# Designing a minibinder for an Acidihalobacter DUF4123 protein

The target is a DUF4123 domain-containing protein from Acidihalobacter.

Target sequence: MSDPLADLERLASTHPADALLLIAPADHPLSRRLAASGIRPCADARRLLDHPPPRRYPLVLIAGSLETLSRTAGERLIAALRDIHADTLYCLVDADTWPAPDMAALGLRAVGVYPRAAGRLALYHFDLYDYKRTPDWLNARFWAHPERWDKTRW

Starting binder: SLVERLERAFREFREDFKRLRDLVRKDGSLSRAEIIDMFTSIRAELFRVLGEINAKRGGGFSEEDERKIDEVWRRYVDIRREAIRLLQ

The two are predicted to dock like this:
Amino acid sequence: MSDPLADLERLASTHPADALLLIAPADHPLSRRLAASGIRPCADARRLLDHPPPRRYPLVLIAGSLETLSRTAGERLIAALRDIHADTLYCLVDADTWPAPDMAALGLRAVGVYPRAAGRLALYHFDLYDYKRTPDWLNARFWAHPERWDKTRW
Amino acid sequence: SLVERLERAFREFREDFKRLRDLVRKDGSLSRAEIIDMFTSIRAELFRVLGEINAKRGGGFSEEDERKIDEVWRRYVDIRREAIRLLQ
């Protein structure tokens, strides 16, 4: 499976539309897929820094947005979402712009890497109540399965 | 050790949070955005260390160290709940 949009769409379908915050450009492919479910994206990620959401969300998805922010602004946004607004956070982002070591320093784990014609997308994850889970390739039970190593890049 | 660094980072975070809470209660002019920025700032080192620990959990920690990590996390979750109440 090499389609992060299908994976995120399935995840979103397990939540009511009002339990999900989507941070993505309106024309982003994820925004277009989720529109049928009544989910409207927050297209101005920088504005959330000055005007944070007034509530928490069980699920926050961010796509195509971190690439438009300065490094400092992106780190502030991730920290605010991680610490205050999200129970579960997924970030789909260009892996060269936001590599796994940088996201690990923010407490997020890579859970998927997806090749593209121009570079790679990475999916990063944080969950407040599940911080201890090791990605499959880090779990000793799964080290005998080399085919799993290309799903996570730390 | 990395677990000792975690415990130190948590103690510093806890003391900084007490100061933040007092400031928020005394200064009614702080915006939600400012309070969130302050909270995320005082816990930056804590989360950096947690990230390093999570990267190594596949075989690196003793039973005693695992208990220490769990205790830090449980206490952090309590403080986070308190921080969220300050924003309401």
């Amino acid at each position: 499976m090499s389609d992060p949009l299908a994976d995120l769409e399935r995840l979103a379908s397990t939540h009511p539309a009002d339990a999900l915050l989507l941070i993505a450009p309106a024309d982003h492919p994820l925004s277009r897929r989720l529109a049928a479910s009544g989910i409207r994206p927050c297209a101005d990620a920088r504005r959330l820094l000055d005007h944070p959401p007034p509530r928490r969300y069980p699920l926050v998805l961010i796509a195509g947005s971190l690439e438009t922010l300065s490094r400092t602004a992106g780190e502030r946004l991730i920290a605010a979402l991680r610490d205050i607004h999200a129970d579960t956070l997924y970030c789909l982002v260009d892996a060269d712009t936001w590599p796994a070591p940088d996201m690990a320093a923010l407490g997020l784990r890579a859970v998927g890497v997806y090749p593209r014609a121009a570079g790679r997308l990475a999916l990063y994850h944080f969950d407040l109540y599940d911080y201890k889970r090791t990605p499959d390739w880090l779990n000793a039970r799964f080290w005998a399965h080399p085919e799993r190593w290309d799903k996570t890049r730390w | 050790s990395l677990v000792e660094r975690l415990e130190r980072a948590f103690r510093e975070f806890r003391e900084d949070f007490k100061r933040l809470r007092d400031l928020v209660r005394k200064d009614g002019s702080l915006s939600r955005a400012e309070i969130i920025d302050m909270f995320t700032s005082i816990r930056a080192e804590l989360f950096r260390v947690l990230g390093e620990i999570n990267a190594k959990r596949g075989g690196g920690f003793s039973e005693e160290d695992e208990r220490k990590i769990d205790e830090v996390w449980r206490r952090y979750v309590d403080i986070r709940r308190e921080a969220i109440r300050l924003l309401q």

All structures and binding effects here come from computed models of the complex, not from measurements.

## 1. R80W

Q: What does R to W at position 80, in the binder's third helix, do?

A: The mutant is predicted to bind more weakly, so the starting design remains the parent, the best so far. R80 hydrogen-bonds to the backbone of target D83 and A86. Tryptophan yields no reliable pose, perhaps because a rigid ring suits this polar spot poorly.

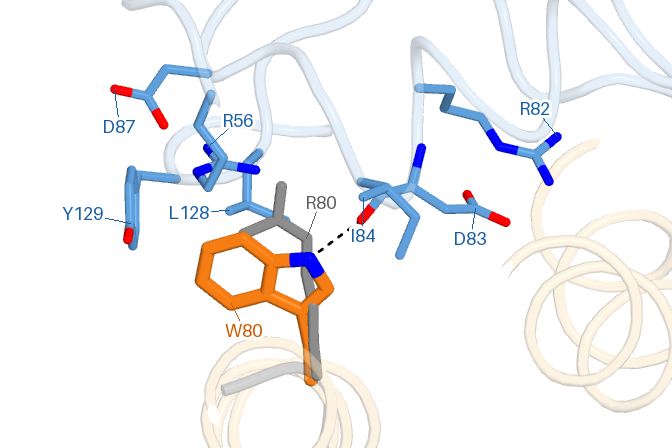
R80W near target R56, D83 and L128, with the old side chain gray, the new one orange and target residues blue. Here and below, any dashes link polar atoms that lie close in one sampled model; some don't hold up in repeat predictions, and the text doesn't count them.

## 2. R32S

Q: What about R to S at position 32, in the binder's second helix?

A: It is predicted to bind much more tightly and becomes the parent. Arginine hydrogen-bonded to the backbone of target P53, whereas serine rests against P52. The binder shifts, bringing its F47 and R48 against target W137 and L138. The shorter side chain may allow a better overall fit.

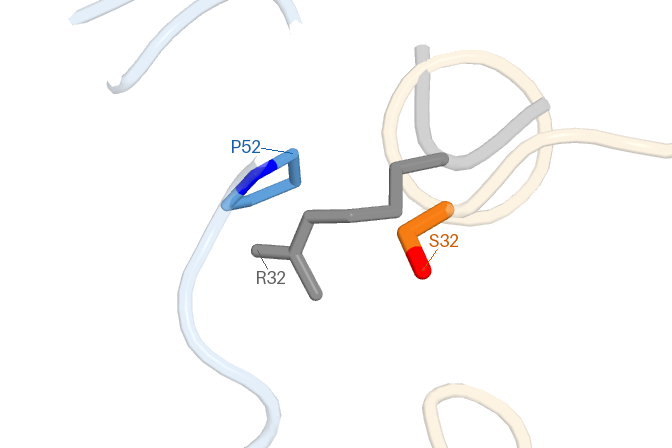
R32S beside target P52, with the old binder overlaid on the new pose.

## 3. N54Q

Q: How does N to Q at position 54, late in helix 2, fare?

A: The predicted effect is negative. Asparagine lies against target K132, while the longer glutamine hydrogen-bonds to the backbone of Y131. Binder I69 loses its packing on that tyrosine, which may help cancel the gain.

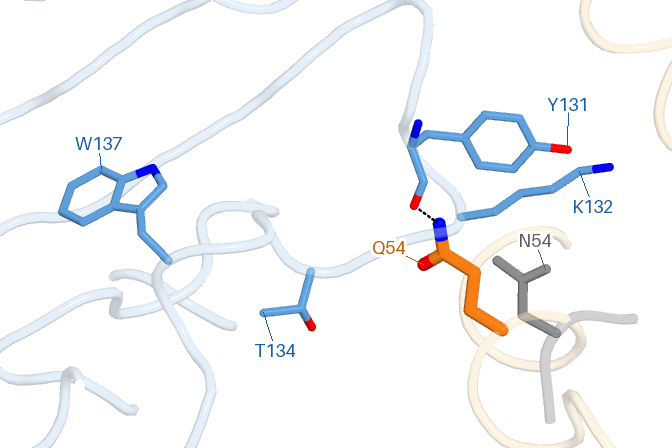
N54Q with target Y131, K132, T134 and W137.

## 4. R48K

Q: Does R to K at position 48, also in helix 2, matter?

A: Predicted binding is about the same, and the parent stays. Lysine keeps the charge but drops arginine's packing against target L138, suggesting that this contact is dispensable.

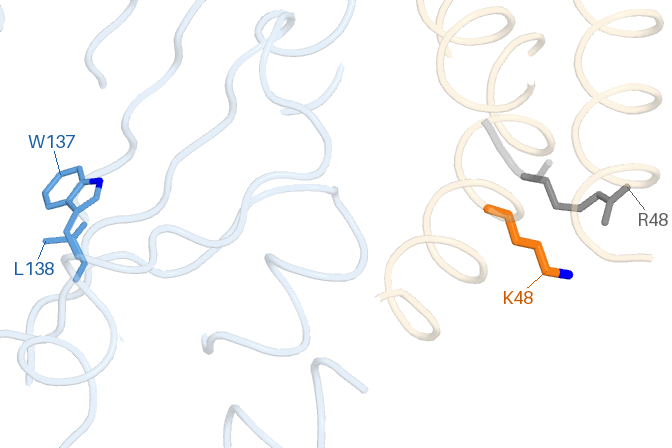
R48K with target W137 and L138.

## 5. A33R

Q: What follows from A to R at position 33, early in helix 2?

A: The predicted effect is neutral, so the mutation is not kept. Alanine only grazes the target. Arginine forms a salt bridge with target D50 but also approaches the positive R76, so attraction and repulsion may offset each other.

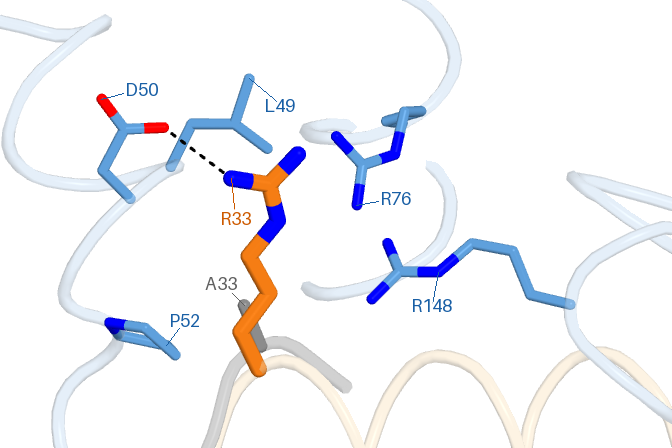
A33R with target L49, D50, P52 and R76.

## 6. I36N

Q: And I to N at position 36, a turn further along?

A: This mutant is predicted to bind far more weakly. Isoleucine fits against a nonpolar patch of target P52, A80 and I84. With asparagine, no convincing pose emerges, probably because the patch offers a polar amide little to pair with.

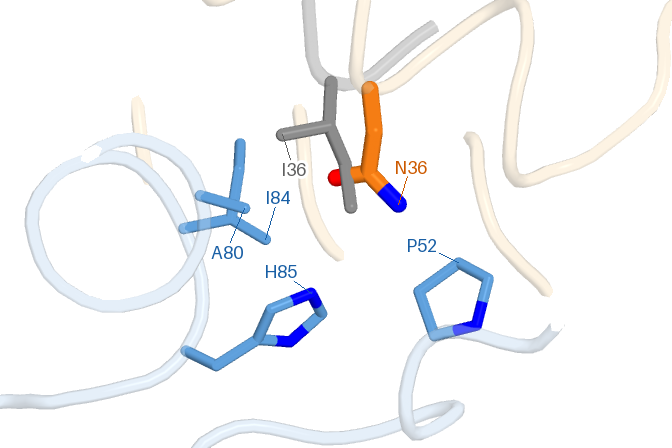
I36N with target P52, A80 and I84.

## 7. E52W

Q: What does E to W at position 52, in the binder's helix 2, bring?

A: The predicted effect is negative. Glutamate just brushes target L138, and tryptophan finds no lasting partner. The binder shifts and loses its packing on target W137 and L138, though the contacts do not reveal why.

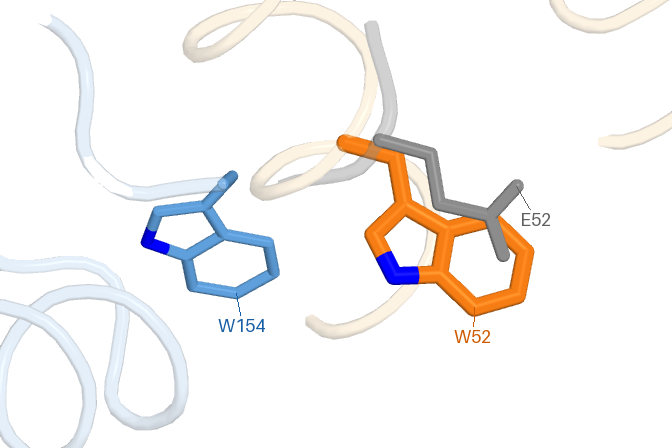
E52W and target W154, with the old binder overlaid on the new pose.

## 8. A33W

Q: How does A to W at position 33 compare with the parent?

A: It is predicted to bind much more weakly. The ring packs against target P52 and R76, which alanine hardly reaches, but the binder moves and loses contacts elsewhere. Since flexible arginine is tolerated here, rigid bulk is the likely problem.

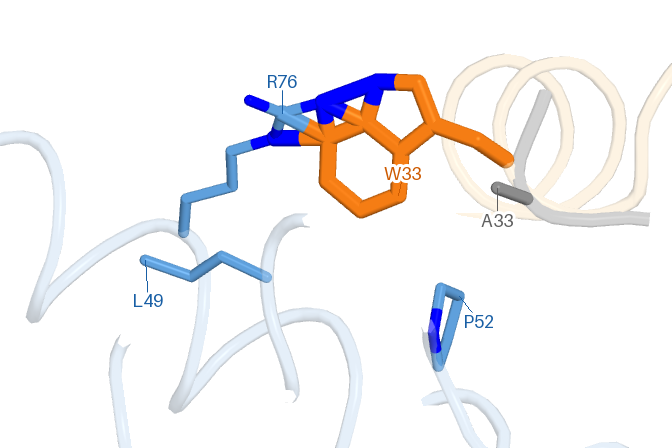
A33W with target L49, P52 and R76, the old binder overlaid on the new pose.

## 9. Y76W

Q: What happens with Y to W at position 76, in the binder's helix 3?

A: Predicted binding is weaker. Tyrosine lightly touches target D83 and L128, while tryptophan presses against D83. The pose shifts and binder T40 loses its hydrogen bond to that aspartate, so the larger ring may crowd the site.

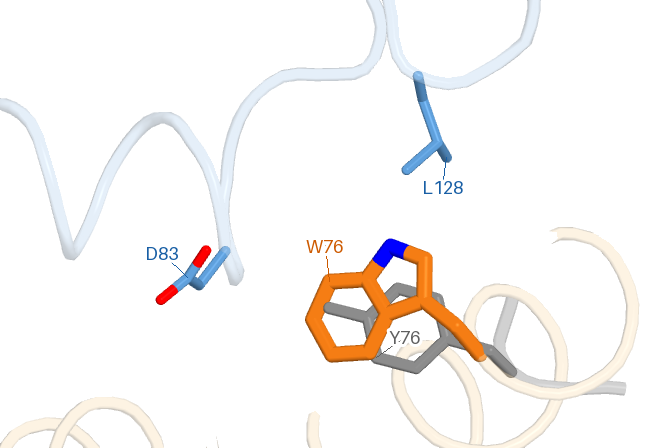
Y76W with target D83 and L128.

## 10. R57K

Q: What about R to K at position 57, in a binder loop?

A: The predicted effect is strongly negative. Arginine lies against target K132 despite their like charges. Lysine holds no steady contact, and the binder shifts. Charge is unchanged, so arginine's reach or flat tip may be what counts.

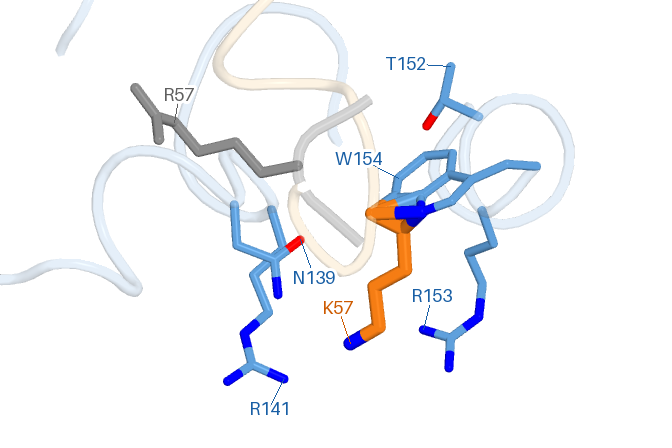
R57K with target N139, R141 and W154, the old binder overlaid on the new pose.

## 11. R80N

Q: How does R to N at position 80 fare?

A: The mutant is predicted to bind more tightly and becomes the parent. Arginine made backbone hydrogen bonds around target D83 and a salt bridge with D87. Asparagine keeps the bond to D83's backbone, and the binder resettles with its A33 against target D50 and its T40 against A79 and D83. Unlike tryptophan, a compact polar group seems to suit this spot, which lies near the target's positive R56.

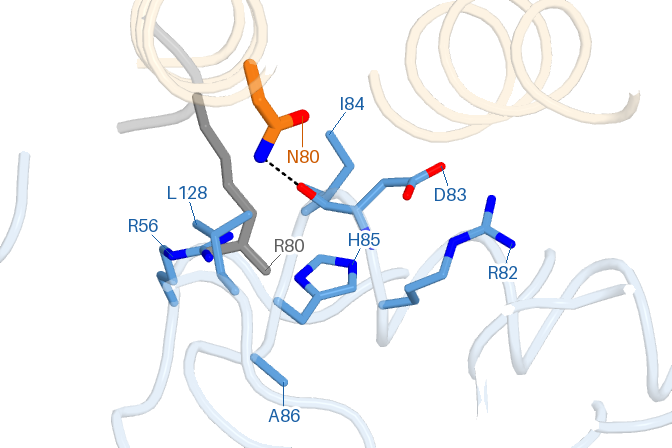
R80N with target R56, D83, A86 and L128.

## 12. R43Y

Q: What does R to Y at position 43, midway along helix 2, do?

A: The predicted effect is negative. Tyrosine still packs on target D83 but gives up arginine's salt bridge with no polar bond in return. Binder Y76 also loses its hydrogen bond to D83, perhaps leaving that charge poorly satisfied.

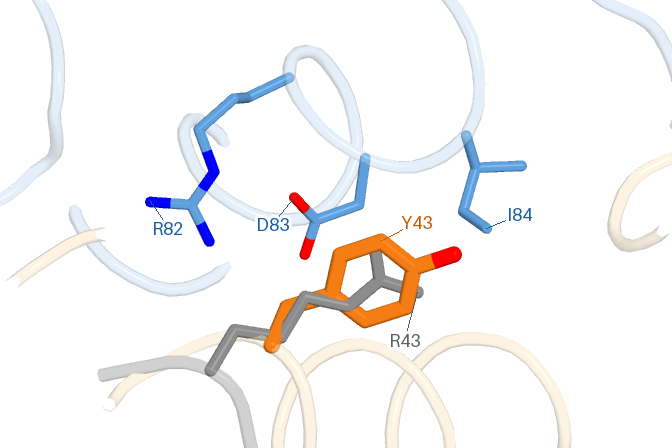
R43Y with target R82, D83 and I84.

## 13. D70S

Q: Does D to S at position 70, in helix 3, make a difference?

A: Predicted binding hardly changes, and the parent is retained. Aspartate hydrogen-bonds to target Y131 and pairs with K132, whereas serine only skims K132. Those bonds apparently add little, perhaps because water competes for them.

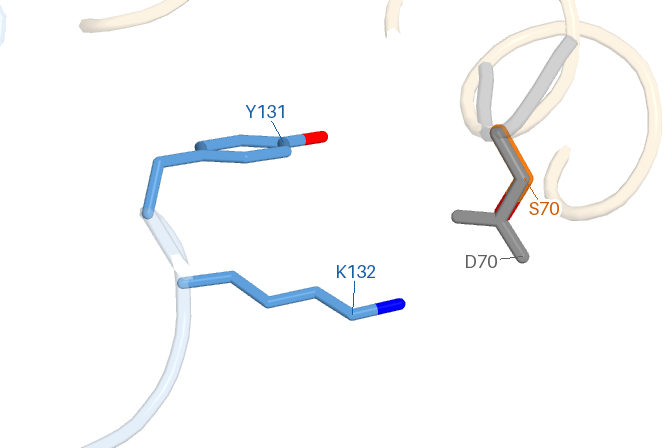
D70S with target Y131 and K132.

## 14. I36V

Q: What comes of I to V at position 36?

A: This mutant is predicted to bind more weakly. Valine touches the same target P52, A80 and I84, but with one carbon fewer it probably fills the patch less well. Together with the asparagine result, this suggests that both size and hydrophobicity matter.

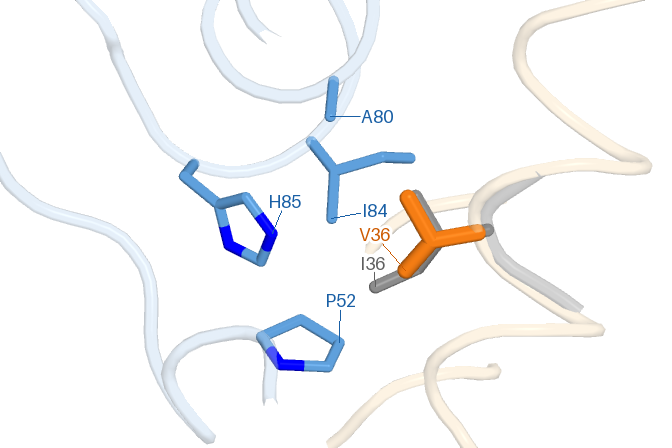
I36V with target P52, A80 and I84.

## 15. F47Y

Q: How about F to Y at position 47, in helix 2?

A: The predicted effect is strongly negative. Phenylalanine nestles against target R82, L106, G107 and F126. Tyrosine instead hydrogen-bonds to R82, with the binder in a different pose. The original pocket may have no room for a hydroxyl.

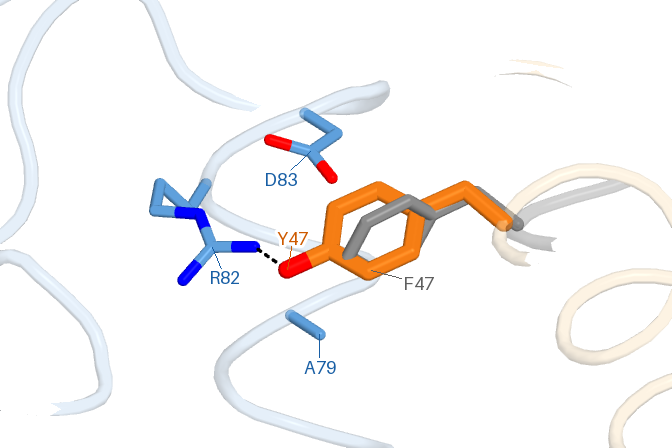
F47Y with target A79, R82 and D83, the old binder overlaid on the new pose.

## 16. L50Y

Q: And L to Y at position 50, a turn further on?

A: Predicted binding is weaker. Both side chains pack against target Y131, but with tyrosine the binder shifts and its A33 and T40 lose packing while S32 and F39 gain some. The larger ring may force a poorer fit.

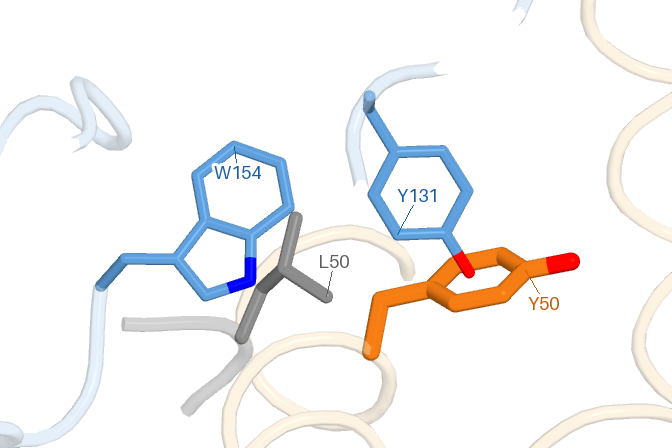
L50Y with target Y131 and W154.

## 17. R43S

Q: What does R to S at position 43 do?

A: It is predicted to bind more tightly and becomes the parent. Serine trades the salt bridge with target D83 for hydrogen bonds to both R82 and D83. Binder F39 gains packing on target D83 and I84, and binder E66 pairs with target K132. A small hydroxyl-bearing residue appears to serve this charged pair better than arginine or bulky tyrosine.

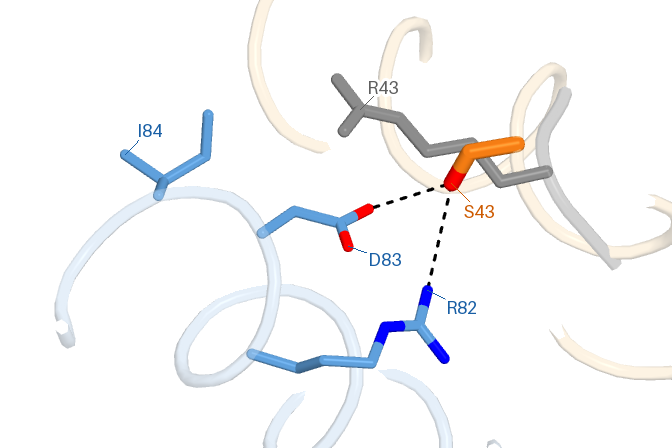
R43S with target R82, D83 and I84.

## What this target wants

The best design carries R32S, R80N and R43S. It has a confidently modelled interface and is predicted to bind much more tightly than the start.

Final binder: SLVERLERAFREFREDFKRLRDLVRKDGSLSSAEIIDMFTSISAELFRVLGEINAKRGGGFSEEDERKIDEVWRRYVDINREAIRLLQ

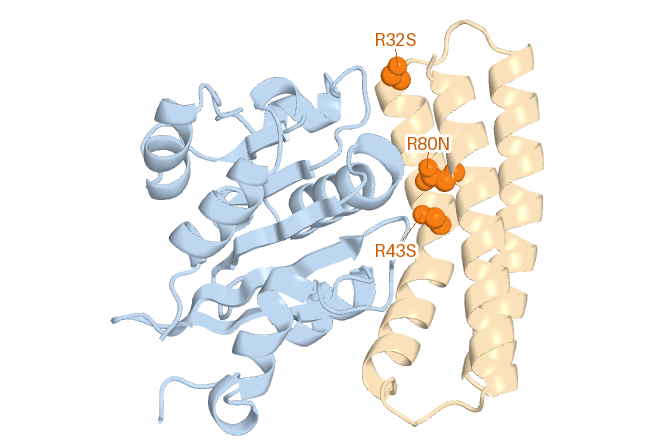
The final complex, with the target pale blue, the binder pale orange and side chains that differ from the start as orange spheres.

The predictions favor well-fitted hydrophobic side chains along binder helix 2: isoleucine at 36 for target P52, A80 and I84, phenylalanine at 47 for the pocket by F126, and leucine at 50 for Y131. Binder F39, T40, W73, V77 and I84 also pack at the interface, though they were never varied.

Around target R82 and D83, the models prefer compact hydrogen-bonding residues, serine at binder position 43 and asparagine at 80, with tyrosine at 76. They also favor serine at 32, asparagine at 54 and arginine at 57, while 48 and 70 each tolerate the substitution tried.

The predictions argue against tryptophan at binder positions 33, 52, 76 and 80, tyrosine at 43, 47 and 50, a smaller or polar residue at 36, and lysine at 57. Overall, they favor a close fit over added bulk or extra salt bridges.